# A nanobody against a bacterial UPF0033 domain protein

The target was a bacterial UPF0033 domain-containing protein, possibly a single domain of a longer chain. Its site consisted of a helical face and the loops on either side, and the binder was a nanobody (VHH). All structures and outcomes here were computed rather than measured, so real binding may differ.

Target sequence: MVWNSDSHYSNTSSGNNATGHDLECDLRGLRCPMNWVRAKVWLETLPAGSVVRLRLDDARGARELPRAAEAEGYAVLDVVHDAKANEWQILLEK

Starting nanobody: QVQLVESGGGVVQAGGSLRLSCAASGSTDSIVIMAWYRQAPGNVRRLVAAIILKDGEKNYEDSVRGRFTISRDNAENTVSLQMNSLKPEDTAIYYCNVTLFDARRYTIYDSWGQGTQVTVSS

The helical face presented target Met34, Val37, Val41 and Trp42, interspersed with the polar Arg38, Glu44 and Thr45. In the starting model, the nanobody's CDR1, CDR2 and framework covered the methionine and valines. CDR3 lay against target Trp42, Thr45 and Leu46, and its Asp110 formed a salt bridge with target Arg38.

Residues below belong to the nanobody unless marked as the target's, and numbering is sequential rather than by an antibody scheme. Each trial was built on and compared with the template, meaning the best design up to that point.

## CDR3 and the edge of CDR2

Trial 1, Glu57→Gln/Tyr106→Val, ranked worse than the starting template. Glu57 had formed a salt bridge with target Lys40, while Tyr106 had rested on target Leu46 and made a backbone hydrogen bond to target Trp42. The variant could not be placed reliably, and the loss of the charge could not be separated from the loss of the ring.

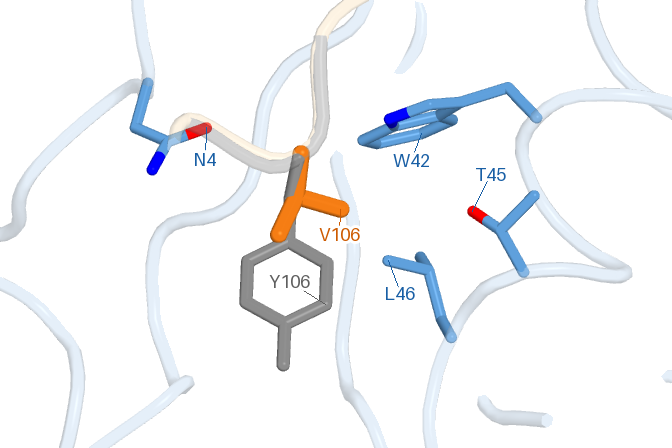
Tyr106→Val overlaid on the template's pose, with the old side chain in gray, the new one in orange, and target Asn4, Trp42, Thr45 and Leu46 in blue. Only one of the repeated predictions is pictured each time, with dashes for its possible hydrogen bonds; some don't hold up in repeat predictions, and the text doesn't count them.

In trial 2, Arg104→Leu reduced predicted binding. It exchanged a charged CDR3 side chain for a hydrophobic one and left the pose uncertain. Arg104 had made no lasting contact with the target, so the contacts did not explain the result.

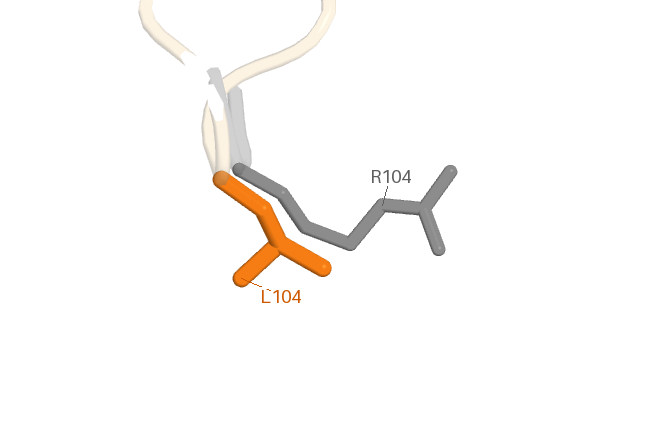
Arg104→Leu, with no target residue near enough to be drawn.

Phe101→Asp/Arg105→Gln, in trial 3, was disfavored by the calculation. Phe101 had leaned on target Thr45, whereas Arg105 had no stable partner. No dependable pose emerged. Putting a carboxylate in place of a packed ring may have been costly, but either substitution could have been responsible.

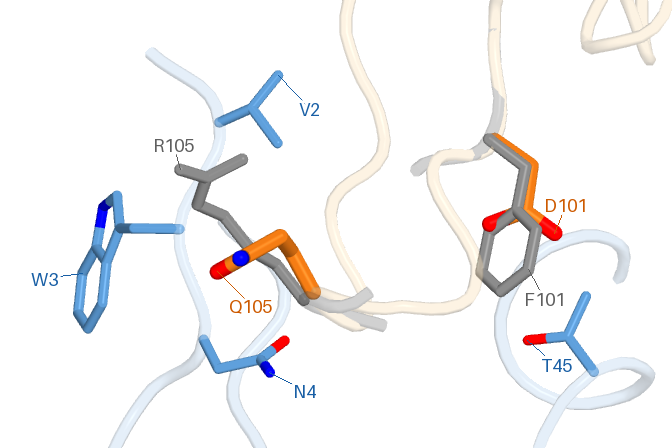
Phe101→Asp/Arg105→Gln overlaid on the template's pose, beside target Val2, Trp3, Asn4 and Thr45.

Trial 4 introduced Thr99→Arg/Arg105→Lys and ranked far worse. Thr99 had just grazed target Arg38, so an arginine there plausibly brought crowding and repulsion between like charges. The variant's placement was unresolved, however, and the lysine may also have contributed.

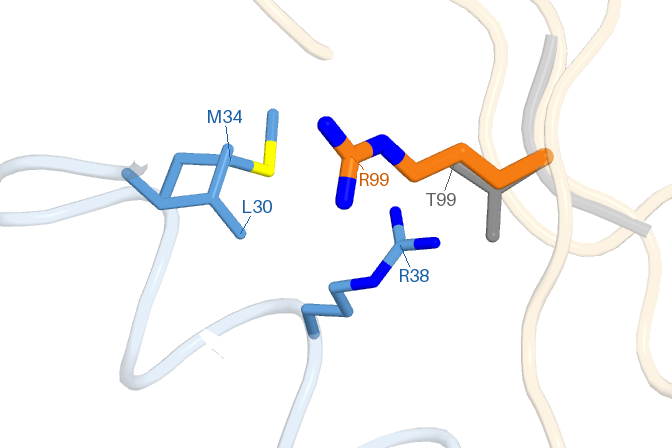
Thr99→Arg superimposed on the template's pose, with target Leu30, Met34 and Arg38.

With Lys58→Ala in trial 5, predicted binding was essentially unchanged. Neither side chain at this CDR2 position engaged the target steadily, which may explain the tolerance. The pose shifted and Asn59 came to rest on target Val37, but the substitution was not kept.

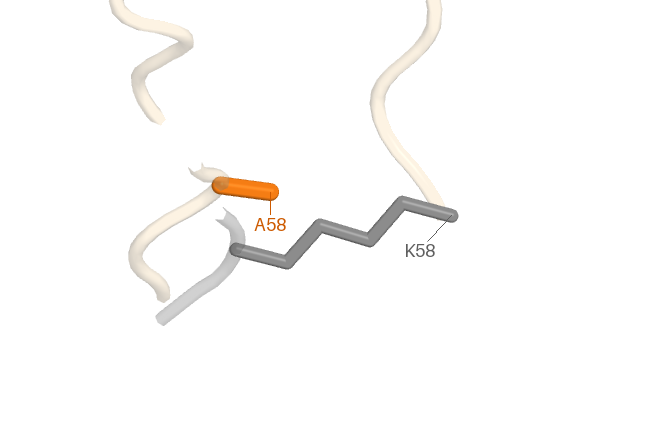
Lys58→Ala, with no target residue within drawing range.

Trial 6, Arg104→His, was predicted to bind more weakly. The arginine had no persistent target contact to lose, and the histidine variant had no clear pose. Together with the leucine result, this suggested an indirect role for the arginine, perhaps through the loop's charge or shape.

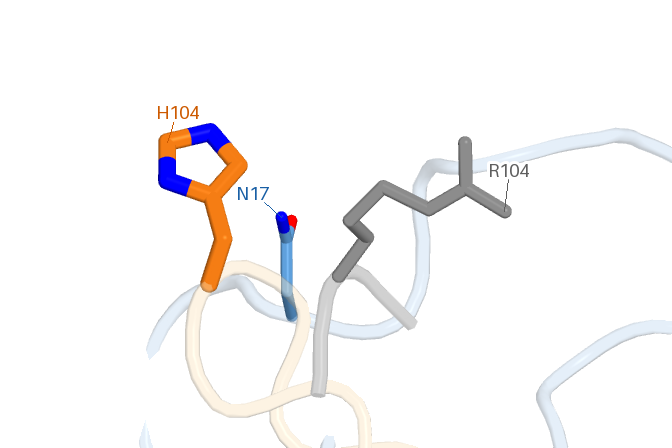
Arg104→His near target Asn17.

The calculation disfavored Arg105→Ser in trial 7. This arginine also lacked a steady partner and the variant's position was uncertain, so the contacts offered no explanation. The result did show that position 105 mattered on its own, and so might have contributed in trials 3 and 4.

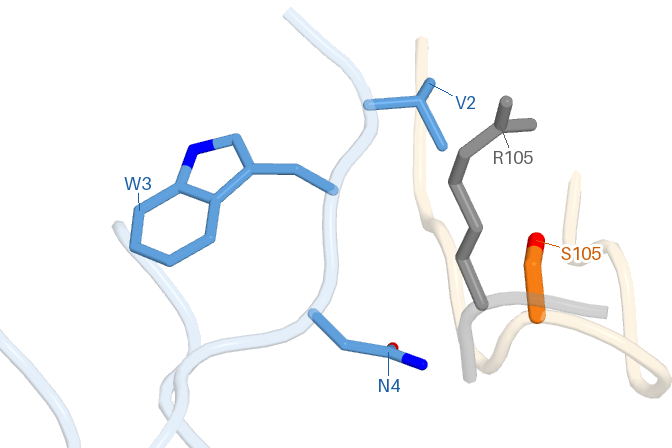
Arg105→Ser laid over the template's pose, next to target Val2, Trp3 and Asn4.

Thr99→Val/Thr107→Asn, in trial 8, was expected to reduce affinity. The threonines had only brushed target Arg38 and Trp42, respectively. Valine kept threonine's shape but removed a hydroxyl near the target's arginine, a possible cost that this poorly placed double variant could not establish.

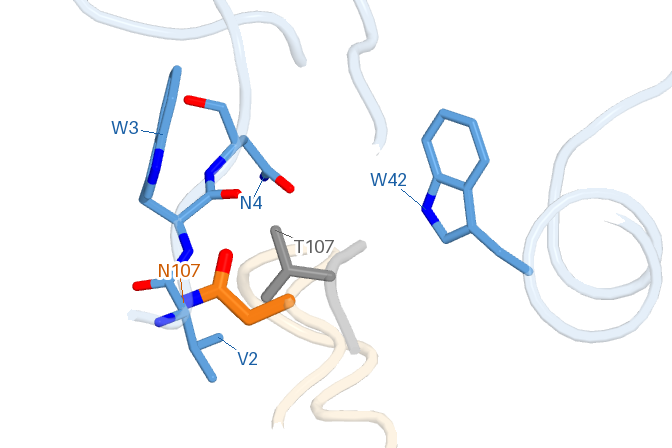
Thr107→Asn overlaid on the template's pose, with target Val2, Trp3, Asn4 and Trp42.

## Packing along the target helix

Trial 9, Ile52→Asp, was predicted to bind much more weakly than the template, which was still the starting design. Ile52 in CDR2 had sat against target Val37 and Val41. The variant had no trustworthy pose, but the likely problem was burying a charge against valines that could not replace its hydrogen bonds to water.

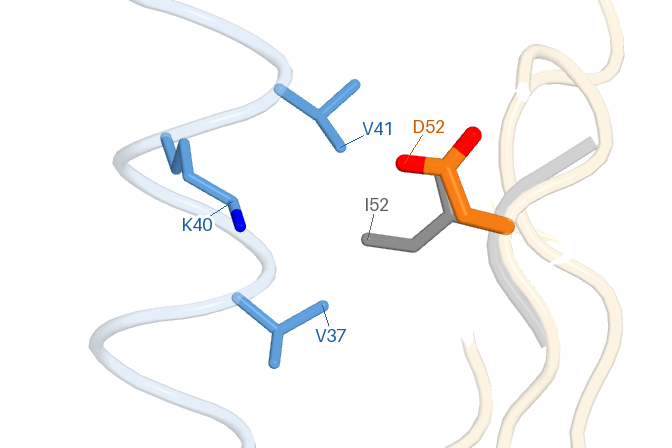
Ile52→Asp superimposed on the template's pose, facing target Val37, Lys40 and Val41.

Ile108→Pro ranked worse in trial 10. The isoleucine had nestled among target Cys25, Arg38 and Trp42, and the new contacts could not be assigned. Proline has less reach, restricts the backbone and lacks an amide hydrogen, so it may have disturbed both the packing and the shape of CDR3.

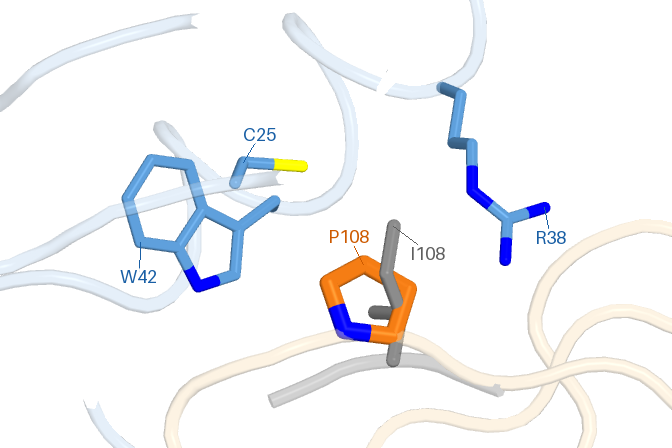
Ile108→Pro laid over the template's pose, among target Cys25, Arg38 and Trp42.

In trial 11, Asn59→Trp/Thr107→Leu reduced predicted binding. Asn59 had lightly touched target Pro33 and Val37, as Thr107 had target Trp42. The larger hydrophobic side chains gave no well-defined complex, perhaps because one or both did not fit.

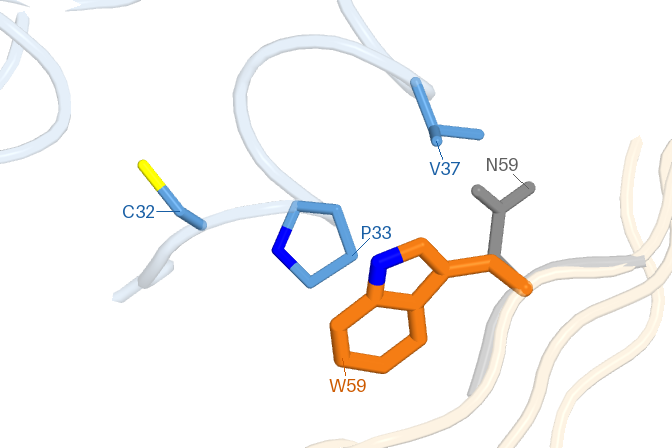
Asn59→Trp overlaid on the template's pose, near target Cys32, Pro33 and Val37.

Trial 12, Tyr106→Thr, was disfavored. The new pose was unreliable, but a short, β-branched side chain probably could not cover target Leu46 as the tyrosine had. The same reasoning could apply to the valine in trial 1.

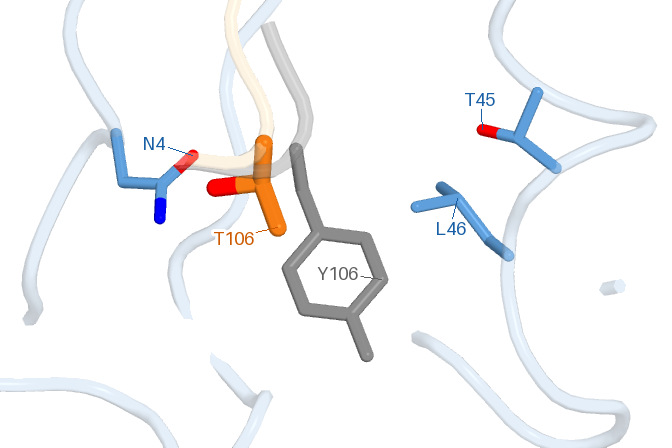
Tyr106→Thr superimposed on the template's pose, with target Asn4, Thr45 and Leu46.

Ile52→Val, in trial 13, improved predicted binding, and the variant became the template. Valine stayed against target Val41 but no longer packed against target Val37, and the salt bridge from Glu57 to target Lys40 disappeared. These losses did not explain the gain. Read alongside the aspartate result, the trial suggested that this position suited a compact nonpolar side chain.

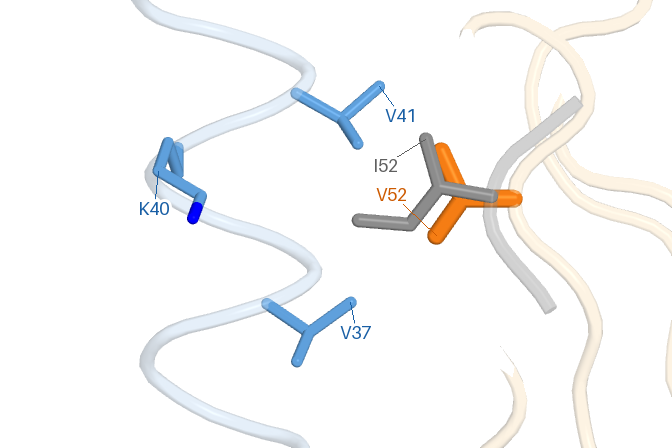
Ile52→Val beside target Val37, Lys40 and Val41.

## CDR3 around target Trp42

Trial 14 combined Tyr106→Leu/Ile108→Pro and ranked far worse. In the Val52 template, Tyr106 lay against target His21, Leu23, Leu46 and Pro47 and retained its backbone hydrogen bond to target Trp42. Ile108 still met target Cys25, Arg38 and Trp42. The pair probably disrupted this broad patch, although no credible pose was available to show how.

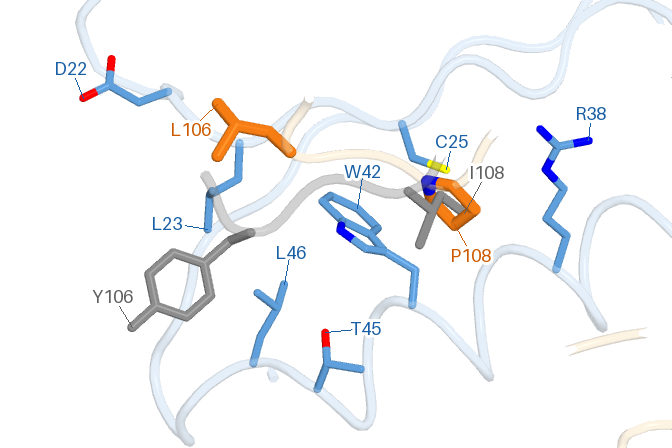
Tyr106→Leu/Ile108→Pro with target Leu23, Cys25, Arg38, Trp42 and Leu46.

Tyr106→Phe, in trial 15, was expected to reduce affinity sharply. Only the hydroxyl was removed, yet the nanobody could no longer be positioned with confidence. The tyrosine's hydrogen bond had been a backbone one, so the contacts did not account for so large an effect. A polar tip may have been useful where the side chain met solvent.

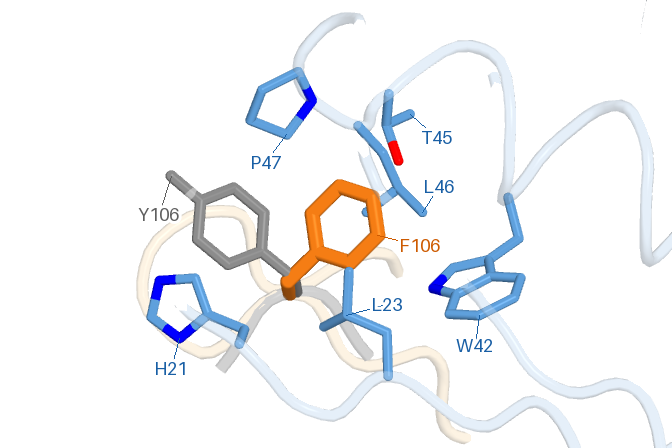
Tyr106→Phe laid over the template's pose, among target His21, Leu23, Trp42, Leu46 and Pro47.

In trial 16, Ile108→Val was strongly disfavored by the calculation. Shortening the side chain by a single carbon left the pose in doubt. With the proline result, this implied that isoleucine's full reach was needed between target Cys25, Arg38 and Trp42. The same exchange had helped at position 52, a reminder that conservative substitutions depend on their surroundings.

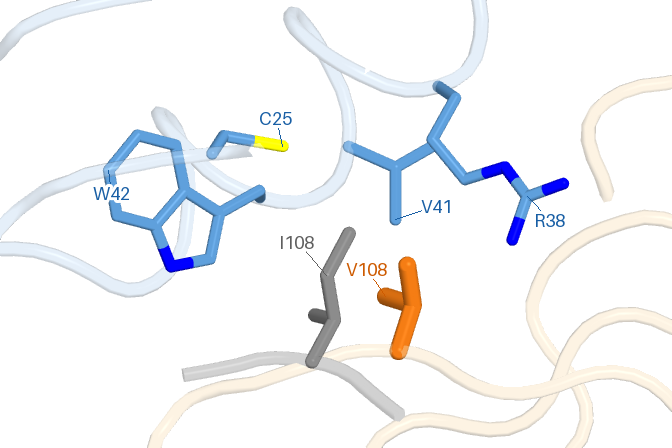
Ile108→Val among target Cys25, Arg38, Val41 and Trp42.

Trial 17, Tyr106→Arg, ranked about level with the template and was not carried forward. Arginine preserved the backbone hydrogen bond to target Trp42 and the packing against target Leu46, but gave up target His21, Leu23 and Pro47. Meanwhile, Glu57 regained its salt bridge with target Lys40. Length combined with a polar end may have been what set tyrosine and arginine apart from the other residues tried here.

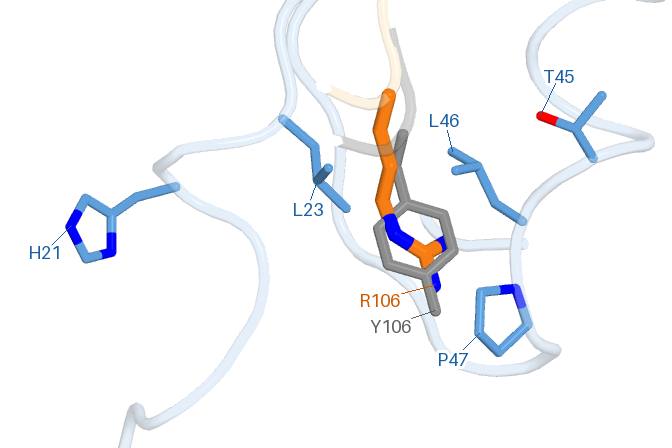
Tyr106→Arg with target His21, Leu23, Thr45, Leu46 and Pro47.

## The rim near target Thr45

Phe101→Thr, in trial 18, was predicted to bind more tightly and joined Val52 in the template. Threonine maintained the contact with target Thr45 while the pose shifted, and Ile108 traded its packing against target Cys25 for target Val41. A small, uncharged residue may have let CDR3 settle more comfortably on the helix. The aspartate in trial 3 had also been small, but it was charged and came with another substitution.

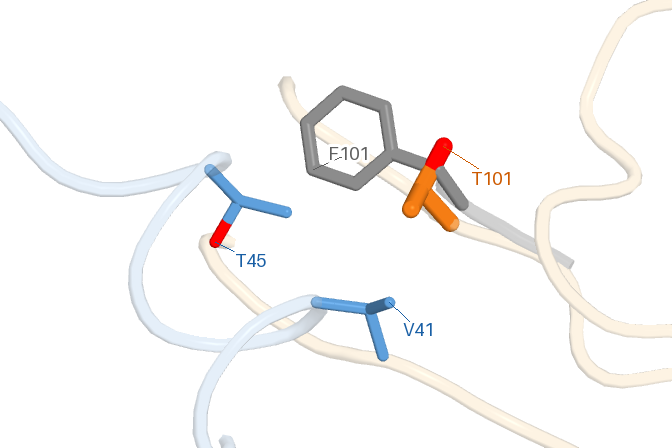
Phe101→Thr near target Val41 and Thr45, with the earlier nanobody overlaid on the new pose.

Trial 19, Leu53→Thr/Thr107→Glu, ranked better, and both substitutions were kept. Position 53 had no steady target contact before or after. Thr107 had skimmed target Ser13, Ser14, Trp42 and Thr45, and Glu107 stayed in light contact with only the tryptophan and threonine. Elsewhere, framework Arg46 no longer sat close to target Arg31. Relief of that repulsion may have helped, but neither substitution could be credited alone.

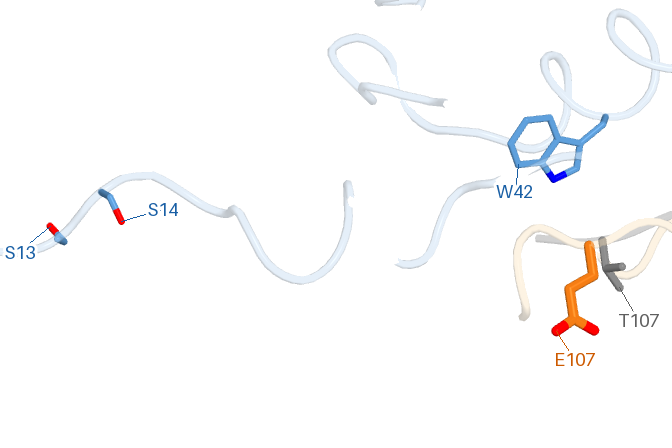
Thr107→Glu beside target Ser13, Ser14 and Trp42.

## The interface as a whole

The best design overall came from trial 19 and carried Ile52→Val/Leu53→Thr/Phe101→Thr/Thr107→Glu. It ranked far better than the starting nanobody, and its interface was predicted with moderate confidence.

Final nanobody: QVQLVESGGGVVQAGGSLRLSCAASGSTDSIVIMAWYRQAPGNVRRLVAAIVTKDGEKNYEDSVRGRFTISRDNAENTVSLQMNSLKPEDTAIYYCNVTLTDARRYEIYDSWGQGTQVTVSS

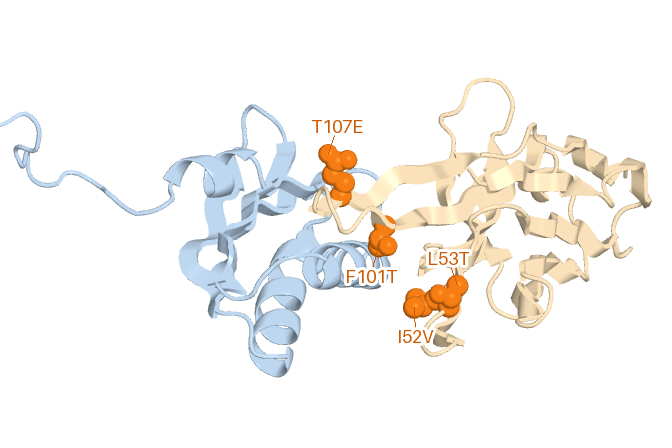
The final complex, with the target in pale blue, the nanobody in pale orange and the side chains that differ from the start as orange spheres.

The predictions favored compact hydrophobic cover for the target helix. Val32 and Ile33 met target Val41, while Leu47 and Ala50, joined by the polar Asn59, met target Met34. In CDR3, the preference was for isoleucine at 108, against target Arg38, Val41 and Trp42, and for a long, polar-tipped residue at 106, against target Leu46. Smaller uncharged side chains were favored at 52 (valine) and 101 (threonine), and Thr53 and Glu107 were supported only as a pair.

Target Arg38 and Glu44 had complementary partners in the final model. Asp110 formed a salt bridge and Thr99 a hydrogen bond with the arginine, and Lys54 paired with the glutamate, although no trial isolated these interactions.

The predictions argued against a negative charge at 52, valine or proline at 108, short or wholly nonpolar side chains at 106, and the replacements tried for Arg104 and Arg105. More tentatively, they favored keeping the binder's positive charges away from target Arg31 and Arg38.